The target was a putative nucleic acid-binding protein from Chitinophagaceae.

Target sequence: MKVFLDINIVLDFLLKRPSFDDEAMDIFKLLYKKEIDGYLSAVSYTQIGYYLQKYVGKPAAKEILRDLNKLFTTVTVDNRVLEEALDSAIKDFDDAVQYASALSVSNLYCIITRDKKDFKSSQIIIQSPKEFINAFNH

Starting nanobody (VHH), numbered sequentially along the chain: QVQLQESGGGLVQPGGSLRLSCAASGTIFSLITLGWYRQAPGKERELVASISPLGNTYYAESVEGRFTISRDNVKNTLYLQMNSLKPEDTAMYYCRDFISGSWGQGTQVTVSS

The two are predicted to dock like this:
């Protein structure tokens, strides 16, 4: 089962104070067990790296990015993906690039995001972390 | 397969300090959430402290201000610095990987005069 993760799900897992009600952690459990195949846009790595440097400095951020690259399949961003993102009705360009990247993944099951209205689309299923976990455990 | 090994337990007087270590292997250490649990005789295992991949922490009220959880992603090791130890801190201390659900075998901490 192929899933594309919004950057905010990765940041929630990495940054969020540990709690009992952590759907981002539950998604990462599935990734570690290889029960799902996780996808990230190549652009997401630059944004994640920017946030990580603030918390752990550049050397540690680089190692975490390396480890994320072992866990996820990275989607390339070429001229076609960028043109699709530029033509998109999605207002935030970073979100448009993520969506356009997800469209290039063959047989993608869904995009997982906390804010479904940012990804209004009829082409790909959009699920919250909670919706995905509930459906997966069914 | 994930393996966790605790060390650093022992006998200490009230007011003393100990540093527990948990060495981890078989996992992508930088991307796991880790914690310390303890179990006193006749009691259930309780969460003492936990730490996210980027170092956000949680502490039980009974240990806040006295215990410090930390991680070294180069050495793949989780730590618990325990200061101002009390007889009530006497327990078997366990390391846990929250992602795999794996436990270590534990290390005994005994606080007695």
């Amino acid at each position: 089962m192929k899933v594309f993760l919004d950057i905010n799900i990765v940041l929630d897992f990495l940054l969020k104070r540990p709690s009992f009600d952590d759907e981002a952690m539950d998604i990462f459990k599935l990734l570690y067990k290889k029960e799902i195949d996780g996808y990230l846009s190549a652009v997401s790595y630059t944004q994640i790296g920017y946030y990580l440097q603030k918390y752990v400095g550049k050397p540690a951020a680089k190692e975490i990015l390396r480890d994320l690259n072992k866990l996820f399949t990275t989607v390339t961003v070429d001229n076609r993906v960028l043109e699709e993102a530029l033509d998109s009705a999605i207002k935030d360009f970073d979100d448009a690039v993520q969506y356009a990247s997800a469209l290039s993944v063959s047989n993608l099951y869904c995009i997982i995001t906390r804010d479904k209205k940012d990804f209004k689309s009829s082409q790909i299923i959009i699920q919250s972390p909670k919706e995905f976990i509930n459906a997966f455990n069914h | 397969q994930v393996q966790l090994q605790e060390s650093g337990g022992g006998l200490v007087q009230p007011g003393g300090s100990l540093r527990l270590s948990c060495a981890a292997s078989g996992t992508i250490f930088s991307l796991i959430t880790l914690g310390w649990y303890r179990q006193a005789p006749g009691k259930e295992r309780e969460l003492v402290a936990s730490i996210s991949p980027l170092g956000n922490t949680y502490y039980a009220e009974s240990v806040e201000g006295r215990f410090t959880i930390s991680r070294d992603n180069v050495k793949n090791t989780l730590y618990l610095q325990m200061n101002s130890l009390k007889p009530e801190d006497t327990a078997m201390y366990y390391c846990r990987d929250f992602i795999s659900g794996s436990w270590g075998q534990g290390t005994q901490v005994t606080v007695s005069s």

All structures and effects on binding described here were computed, and none was measured.

The first variant carried I28T/L31F in the binder's CDR1 loop. I28 had rested against target D67, and L31 against target D67, L68 and L71. The pair was expected to reduce affinity greatly, and the starting design was kept. The variant could not be placed on the target with confidence, so there were no new contacts to explain the result or to separate the changes.

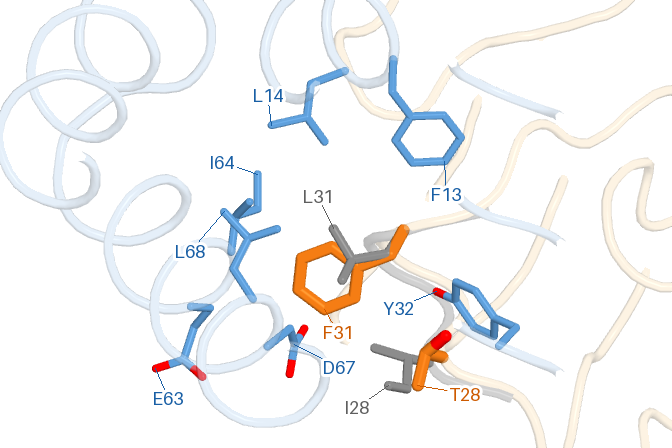
I28T/L31F is laid onto the starting design's pose near target I64, D67 and L68, with old side chains in gray, new ones in orange and target residues in blue. The close-ups each come from a single predicted structure, whose polar contacts are dashed; the description keeps to bonds found in a majority of the models.

T33P/F98Y altered CDR1 and CDR3 together. Binder T33 had touched target P18 and M25, while binder F98 had touched M25. This variant was a better predicted binder and became the best design so far. P33 kept threonine's partners and added target F13, Y98 reached target P18 as well as M25, and binder S52 gained a hydrogen bond to the backbone of target L14. Proline may have suited this nonpolar patch and stiffened the loop, although the credit belonged to the pair.

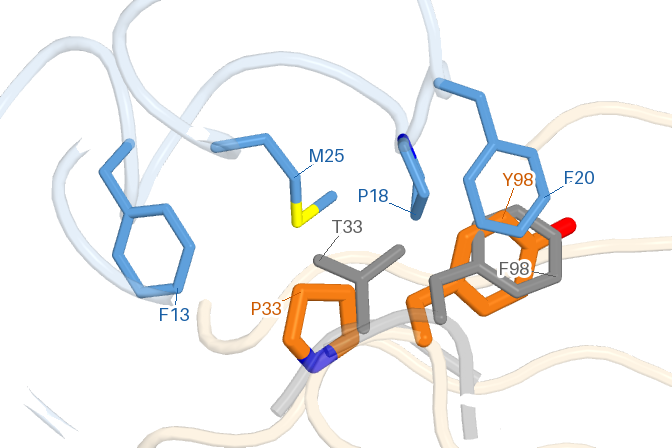
T33P/F98Y is shown with target F13, P18, F20 and M25.

Next came L31F/S52D. Binder L31 had lain against target D67 and L68, and S52, in CDR2, had hydrogen-bonded to the backbone of target L14 and L15. The calculation disfavored the variant, and it was dropped. F31 spread across target F13, L14, F28, I64, L68 and L71, but D52 only grazed the target, and binder L54 lost its backbone hydrogen bond to target L14. A charged aspartate cannot donate a hydrogen bond as serine's hydroxyl does, so the damage in CDR2 may have outweighed any gain in packing.

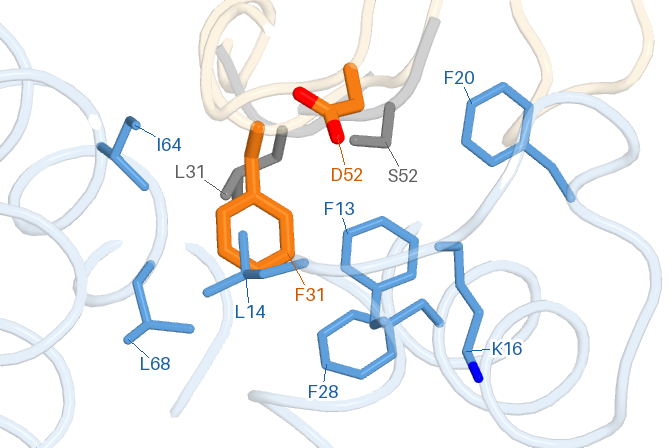
L31F/S52D is shown among target F13, L14, K16, F28, I64 and L68.

N56F replaced a CDR2 asparagine that had formed a hydrogen bond with the backbone of target L15. The result was a poorer predicted binder, and asparagine stayed. F56 lay against target L15 and Y55 but made no such bond. The ring's packing apparently did not repay the cost of fitting a bulky group here.

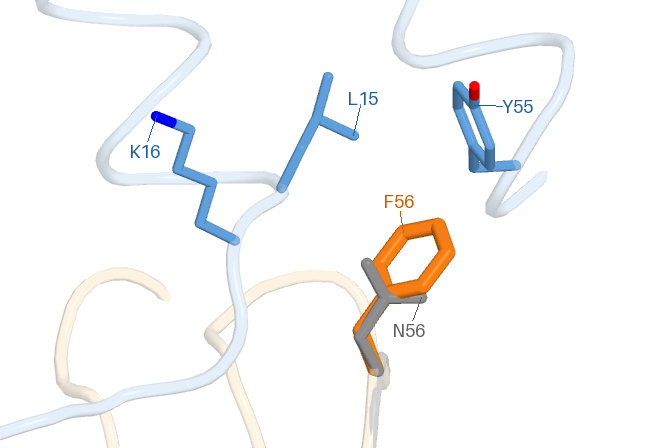
N56F is shown beside target L15, K16 and Y55.

In S30A/I51V, the CDR1 serine had hydrogen-bonded to target D67, whereas the CDR2 isoleucine had only brushed target P18. Predicted affinity was essentially unchanged, and neither change was adopted. A30 sat against target E63 and I64, and the backbones of binder residues 29 and 30 formed hydrogen bonds to target D67. Backbone bonding may have made up for the missing hydroxyl.

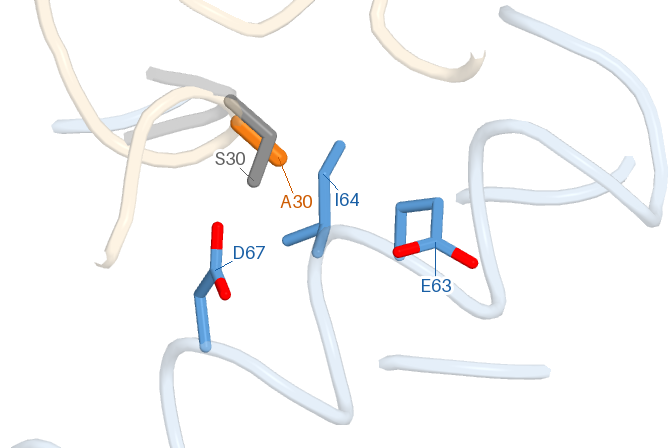
S30A is shown with target E63, I64 and D67.

L31I exchanged the CDR1 leucine lying on target D67 and L68 for its isomer. This change was expected to enhance affinity and was carried forward. I31 retained those contacts and added target L14 and I64, while neighboring binder S30 gained hydrogen bonds to the backbone of target E63 and I64. The two side chains have the same size, so the benefit probably came from shape: branching closer to the backbone seemed to seat CDR1 more snugly against the target helix.

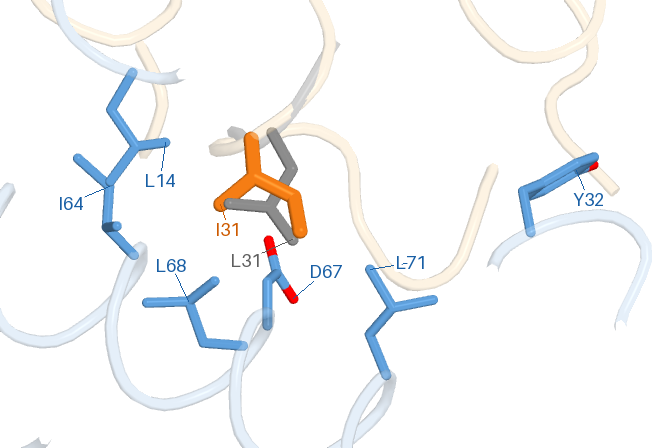
L31I is shown among target L14, I64, D67, L68 and L71.

I28V/S52R shortened a CDR1 residue that had touched target Y32 and D67, and replaced the serine bonded to the backbone of target L14 and L15. The calculation strongly disfavored it relative to the L31I design, which was retained. V28 kept its partners and added target K70. R52 bonded instead to the backbone of target F13 and leaned on K16, while binder P33 lost target P18 and binder N56 lost target R17. The long arginine may have pushed the binder off this target loop, though it was not tested alone.

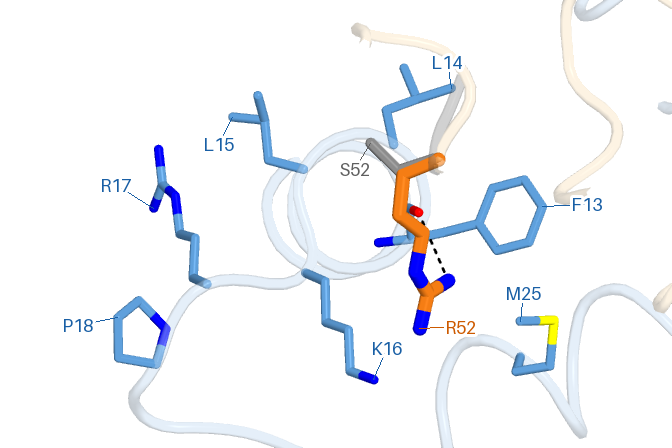
S52R is shown next to target F13, L14, L15, K16, R17 and P18.

I28M placed a longer, flexible side chain where isoleucine had met target Y32 and D67. It was expected to leave affinity about the same, so the best design so far stood. M28 extended to target K70 and L71, but binder Y58 lost contact with target R17, and binder S100 with target Y32. These gains and losses plausibly cancelled.

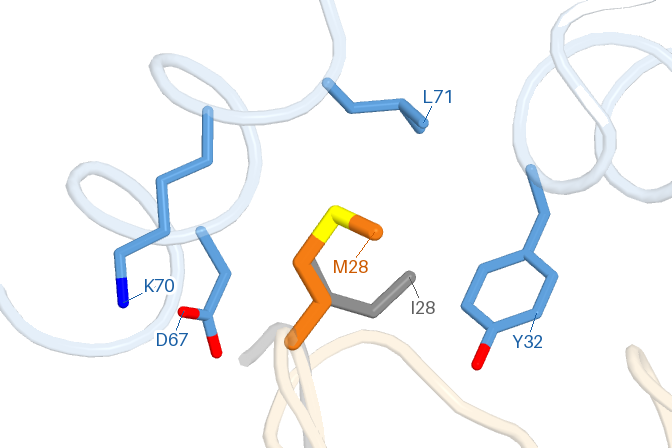
I28M is shown with target Y32, D67, K70 and L71.

P53V replaced a CDR2 proline that had rested on target L14. The variant was a much poorer predicted binder and was set aside. V53 touched target F13 as well as L14, but binder S52 lost its hydrogen bond to the backbone of target L14. In CDR1, S30 lost its bond to the backbone of target I64, and I31 no longer met target L14. In this design, proline's rigid ring may have helped hold both loops in position.

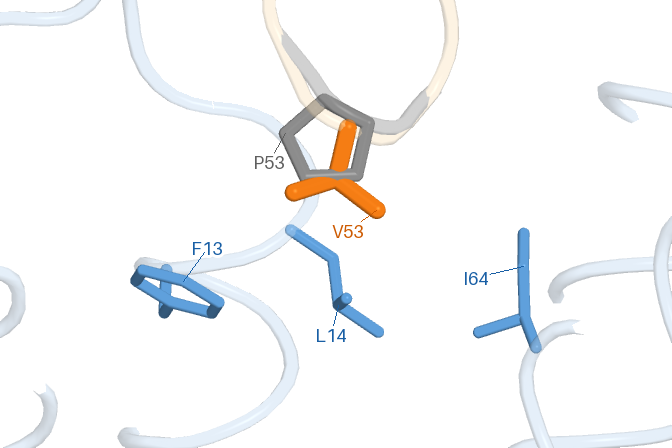
P53V is shown with target F13, L14 and I64.

I28M/N56G revisited the isoleucine lying on target Y32 and D67, and removed the side chain of binder N56, which in the best design so far had rested on target R17. The calculation favored this pair, and both changes were kept. M28 touched target Y32, D67 and L71, and G56 only skimmed target residues 15 to 18. Elsewhere, binder S52 gained contact with target P18, and binder Y98 with target F20. Because I28M alone had been neutral, glycine was the likely source of the gain, by itself or together with methionine. Its small size and backbone freedom may have helped CDR2 settle against the target.

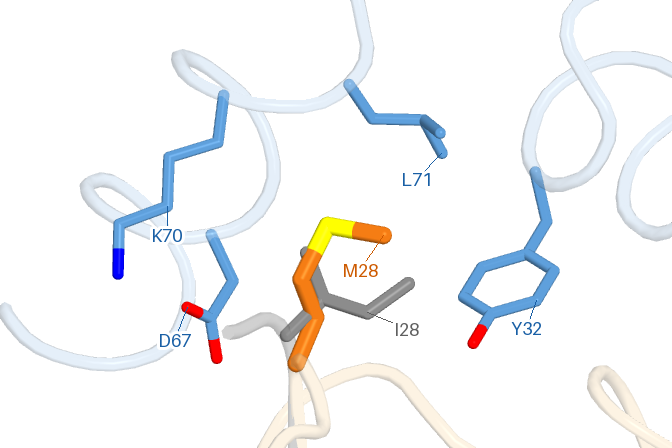
I28M is shown beside target Y32, D67, K70 and L71.

G56P/R96E changed two binder residues at the fringe of the interface. G56 had skimmed target residues 15 to 18, and R96, in CDR3, had just reached target F20. The pair was expected to reduce affinity and was not kept. P56 lay against target L15, while E96 made no lasting contact. Binder S52 lost its hydrogen bond to the backbone of target L15, and binder I31 lost target L71. Proline may have restricted a backbone that needed freedom, although the charge reversal at position 96 could also have contributed.

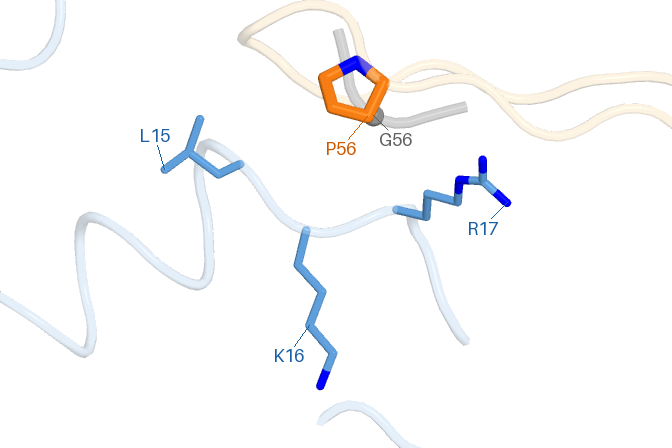
G56P is shown near target L15, K16 and R17.

Both changes in L54I/G56Q lay in CDR2. Binder L54 had formed a backbone hydrogen bond with target L14 and nestled among target L14, L15, L52, Y55 and V56, whereas G56 had made only glancing contact. This was a poorer predicted binder, so the best design so far remained. I54 lost both the backbone bond and target L52, Q56 hardly met the target, and binder S52 lost its bonds to the backbone of target L14 and L15. Earlier branching at position 54, added bulk at 56, or both probably pulled CDR2 out of register.

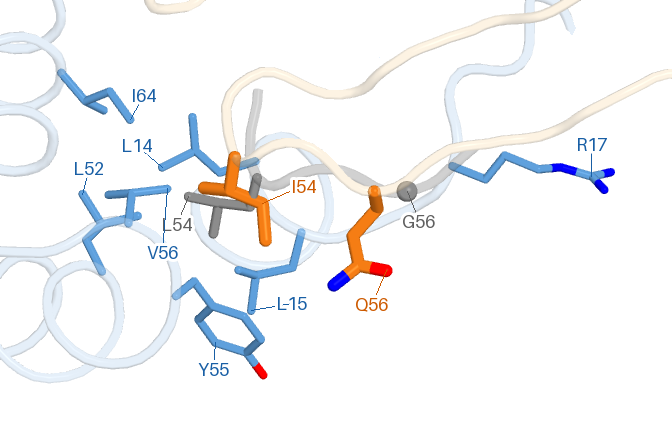
L54I/G56Q is shown among target L14, L15, L52, Y55 and V56.

In I31W/Y98M, the CDR1 isoleucine had contacted target L14, I64, D67, L68 and L71, and the CDR3 tyrosine had covered target P18, F20 and M25. The variant was strongly disfavored by the calculation and discarded. W31 reached further, to target V10, F13 and F28, and formed hydrogen bonds with target Y32 and the backbone of I64. However, binder S30 lost its bonds to the backbone of target E63 and I64, and M98 kept only target P18. Tryptophan may have won its contacts by displacing its neighbor, while methionine seemed to cover less surface than the aromatic ring.

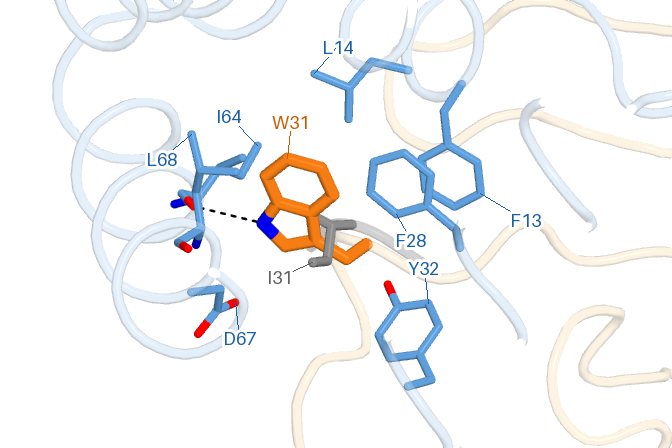
I31W is shown among target F13, L14, F28, Y32, I64, D67 and L68.

S30N/I99G followed. Binder S30 had hydrogen-bonded to target D67 and to the backbone of target E63 and I64, while I99, in CDR3, had sat against target F13, F28, K29 and Y32. These changes were expected to reduce affinity sharply, and neither was retained. N30 still bonded to target D67 but no longer to the helix backbone. G99 scarcely reached target K29 and Y32, and binder M28 and S100 both lost target Y32. Stripping a nonpolar side chain from this largely aromatic patch was a likely cost, though its share could not be separated from that of S30N.

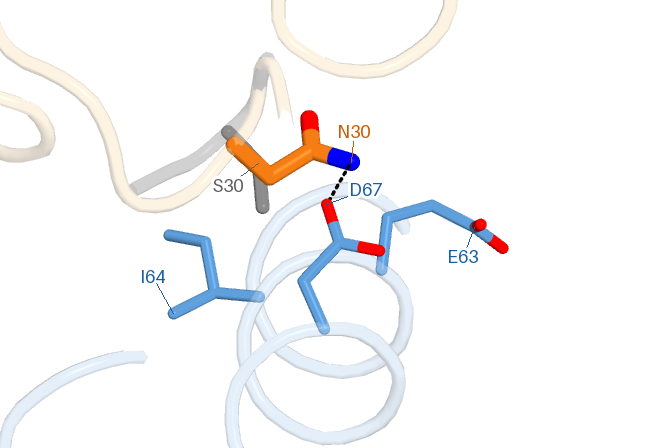
S30N is shown with target E63, I64 and D67.

F29R/P53V paired a change in CDR1 with the valine tried earlier. Binder F29 had only brushed target D67, and P53 had rested on target L14. The variant was a better predicted binder, and both changes were carried forward. R29 formed a salt bridge with target E63, while V53 made a backbone hydrogen bond with target L14 and touched L14 and I64. The binder's framework also joined in, with N73 against target V56 and N76 hydrogen-bonded to target E63. Since P53V alone had been strongly disfavored, its effect appeared to depend on context. The salt bridge may have offset its cost, or the M28 and G56 acquired in between may have helped accommodate it.

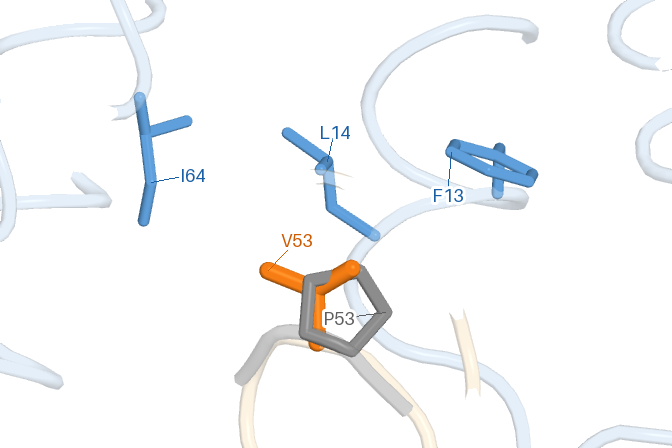
P53V is shown beside target F13, L14 and I64.

S30I/S52W exchanged two binder serines for larger hydrophobic residues. S30 had bonded to target D67 and the backbone of E63, and S52 to the backbone of target L14 and L15. The calculation disfavored this variant by a wide margin, and both serines stayed. I30 still touched target E63 and I64, but of its hydrogen bonds only that from its backbone to target D67 survived. W52 bonded to the backbone of target K16 and spread over K16, R17, P18 and M25, while binder V53 lost its bond to target L14 and binder P33 lost target P18. Tryptophan was probably too large to preserve the close approach that serine allowed.

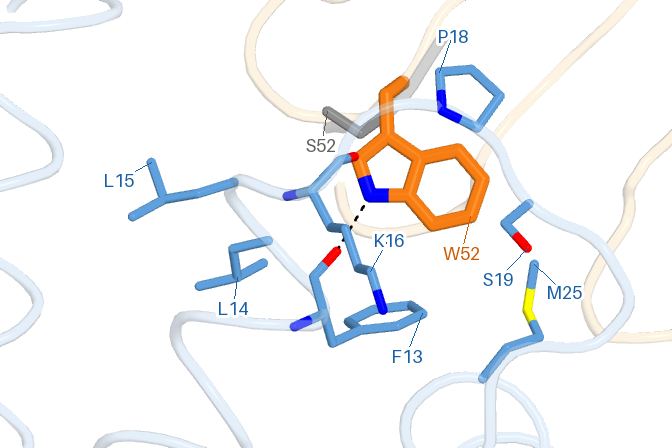
S52W is shown with target F13, L14, L15, K16, P18 and M25.

M28R/G56Q replaced the CDR1 methionine spanning target Y32, D67, K70 and L71, along with the CDR2 glycine that had grazed target L15, R17 and P18. It gave a far poorer predicted binder and was rejected. R28 kept methionine's partners except target K70, and formed no salt bridge with target D67. Q56 remained peripheral. Binder R29 lost its salt bridge with target E63, and the framework contacts of N73 and N76 disappeared as binder V74 met target P59 and A60. This suggested a shift of the whole binder, which either change could have caused.

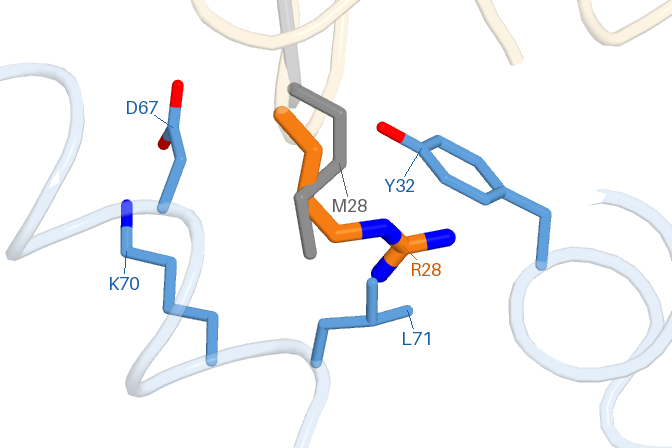
M28R is shown with target Y32, D67, K70 and L71.

S52R/L54F returned to the middle of CDR2. Binder S52 had bonded to the backbone of target L14 and L15, and L54 had lain among target L14, L15, L52 and Y55. The pair was expected to reduce affinity and was not adopted. R52 formed a salt bridge with target D22 and bonded to the backbone of target D12 and F13. F54 kept the backbone bond to target L14 but traded packing against it for target V56. Meanwhile, binder P33 and Y98 lost target P18, and binder Y58 lost target R17. Similar losses had accompanied the other large residues at position 52, so crowding may again have outweighed new polar contacts.

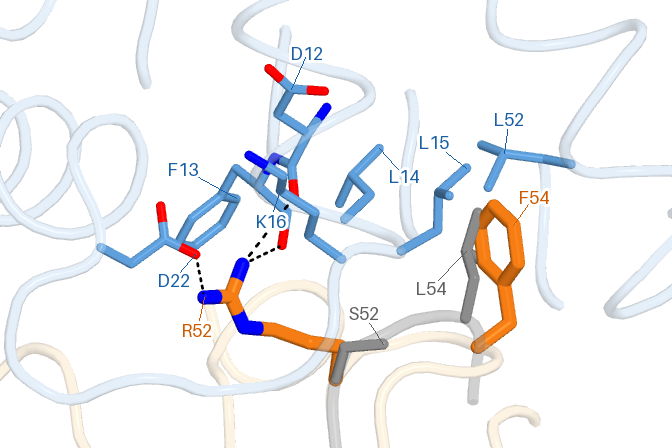
S52R/L54F is shown among target D12, F13, L14, L15, D22 and L52.

The best design overall carried I28M/F29R/L31I/T33P/P53V/N56G/F98Y. It was a far better predicted binder than the starting nanobody, and its interface was modelled with confidence.

Final sequence: QVQLQESGGGLVQPGGSLRLSCAASGTMRSIIPLGWYRQAPGKERELVASISVLGGTYYAESVEGRFTISRDNVKNTLYLQMNSLKPEDTAMYYCRDYISGSWGQGTQVTVSS

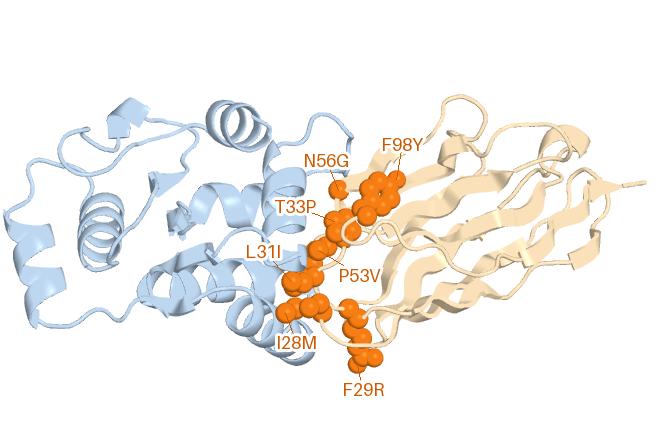
The whole final complex is shown with the target in pale blue, the binder in pale orange and the side chains that differ from the start as orange spheres.

Taken together, the predictions favored a binder whose CDR2 lay close against the backbone of target L14 and L15, with a small hydrogen-bonding serine at position 52, leucine at 54 and glycine at 56. In CDR1 they favored isoleucine at 31 against target I64 and L68, and a small residue at 30 beside target D67. Isoleucine and methionine served about equally at 28. Arginine at 29, facing target E63, was favored together with valine at 53. The nonpolar surface around target F13, P18, M25 and F28 was covered by binder P33 and Y98, favored as a pair, and by the hydrophobic side chain of I99.

The predictions argued against large or charged residues at binder position 52, aromatic rings at 31, phenylalanine, proline or glutamine at 56, and loss of the side chain at 99, although most of these were tested only alongside another change. Extra contacts from a bigger side chain generally did not improve predicted binding when its neighbors lost their own hydrogen bonds and packing.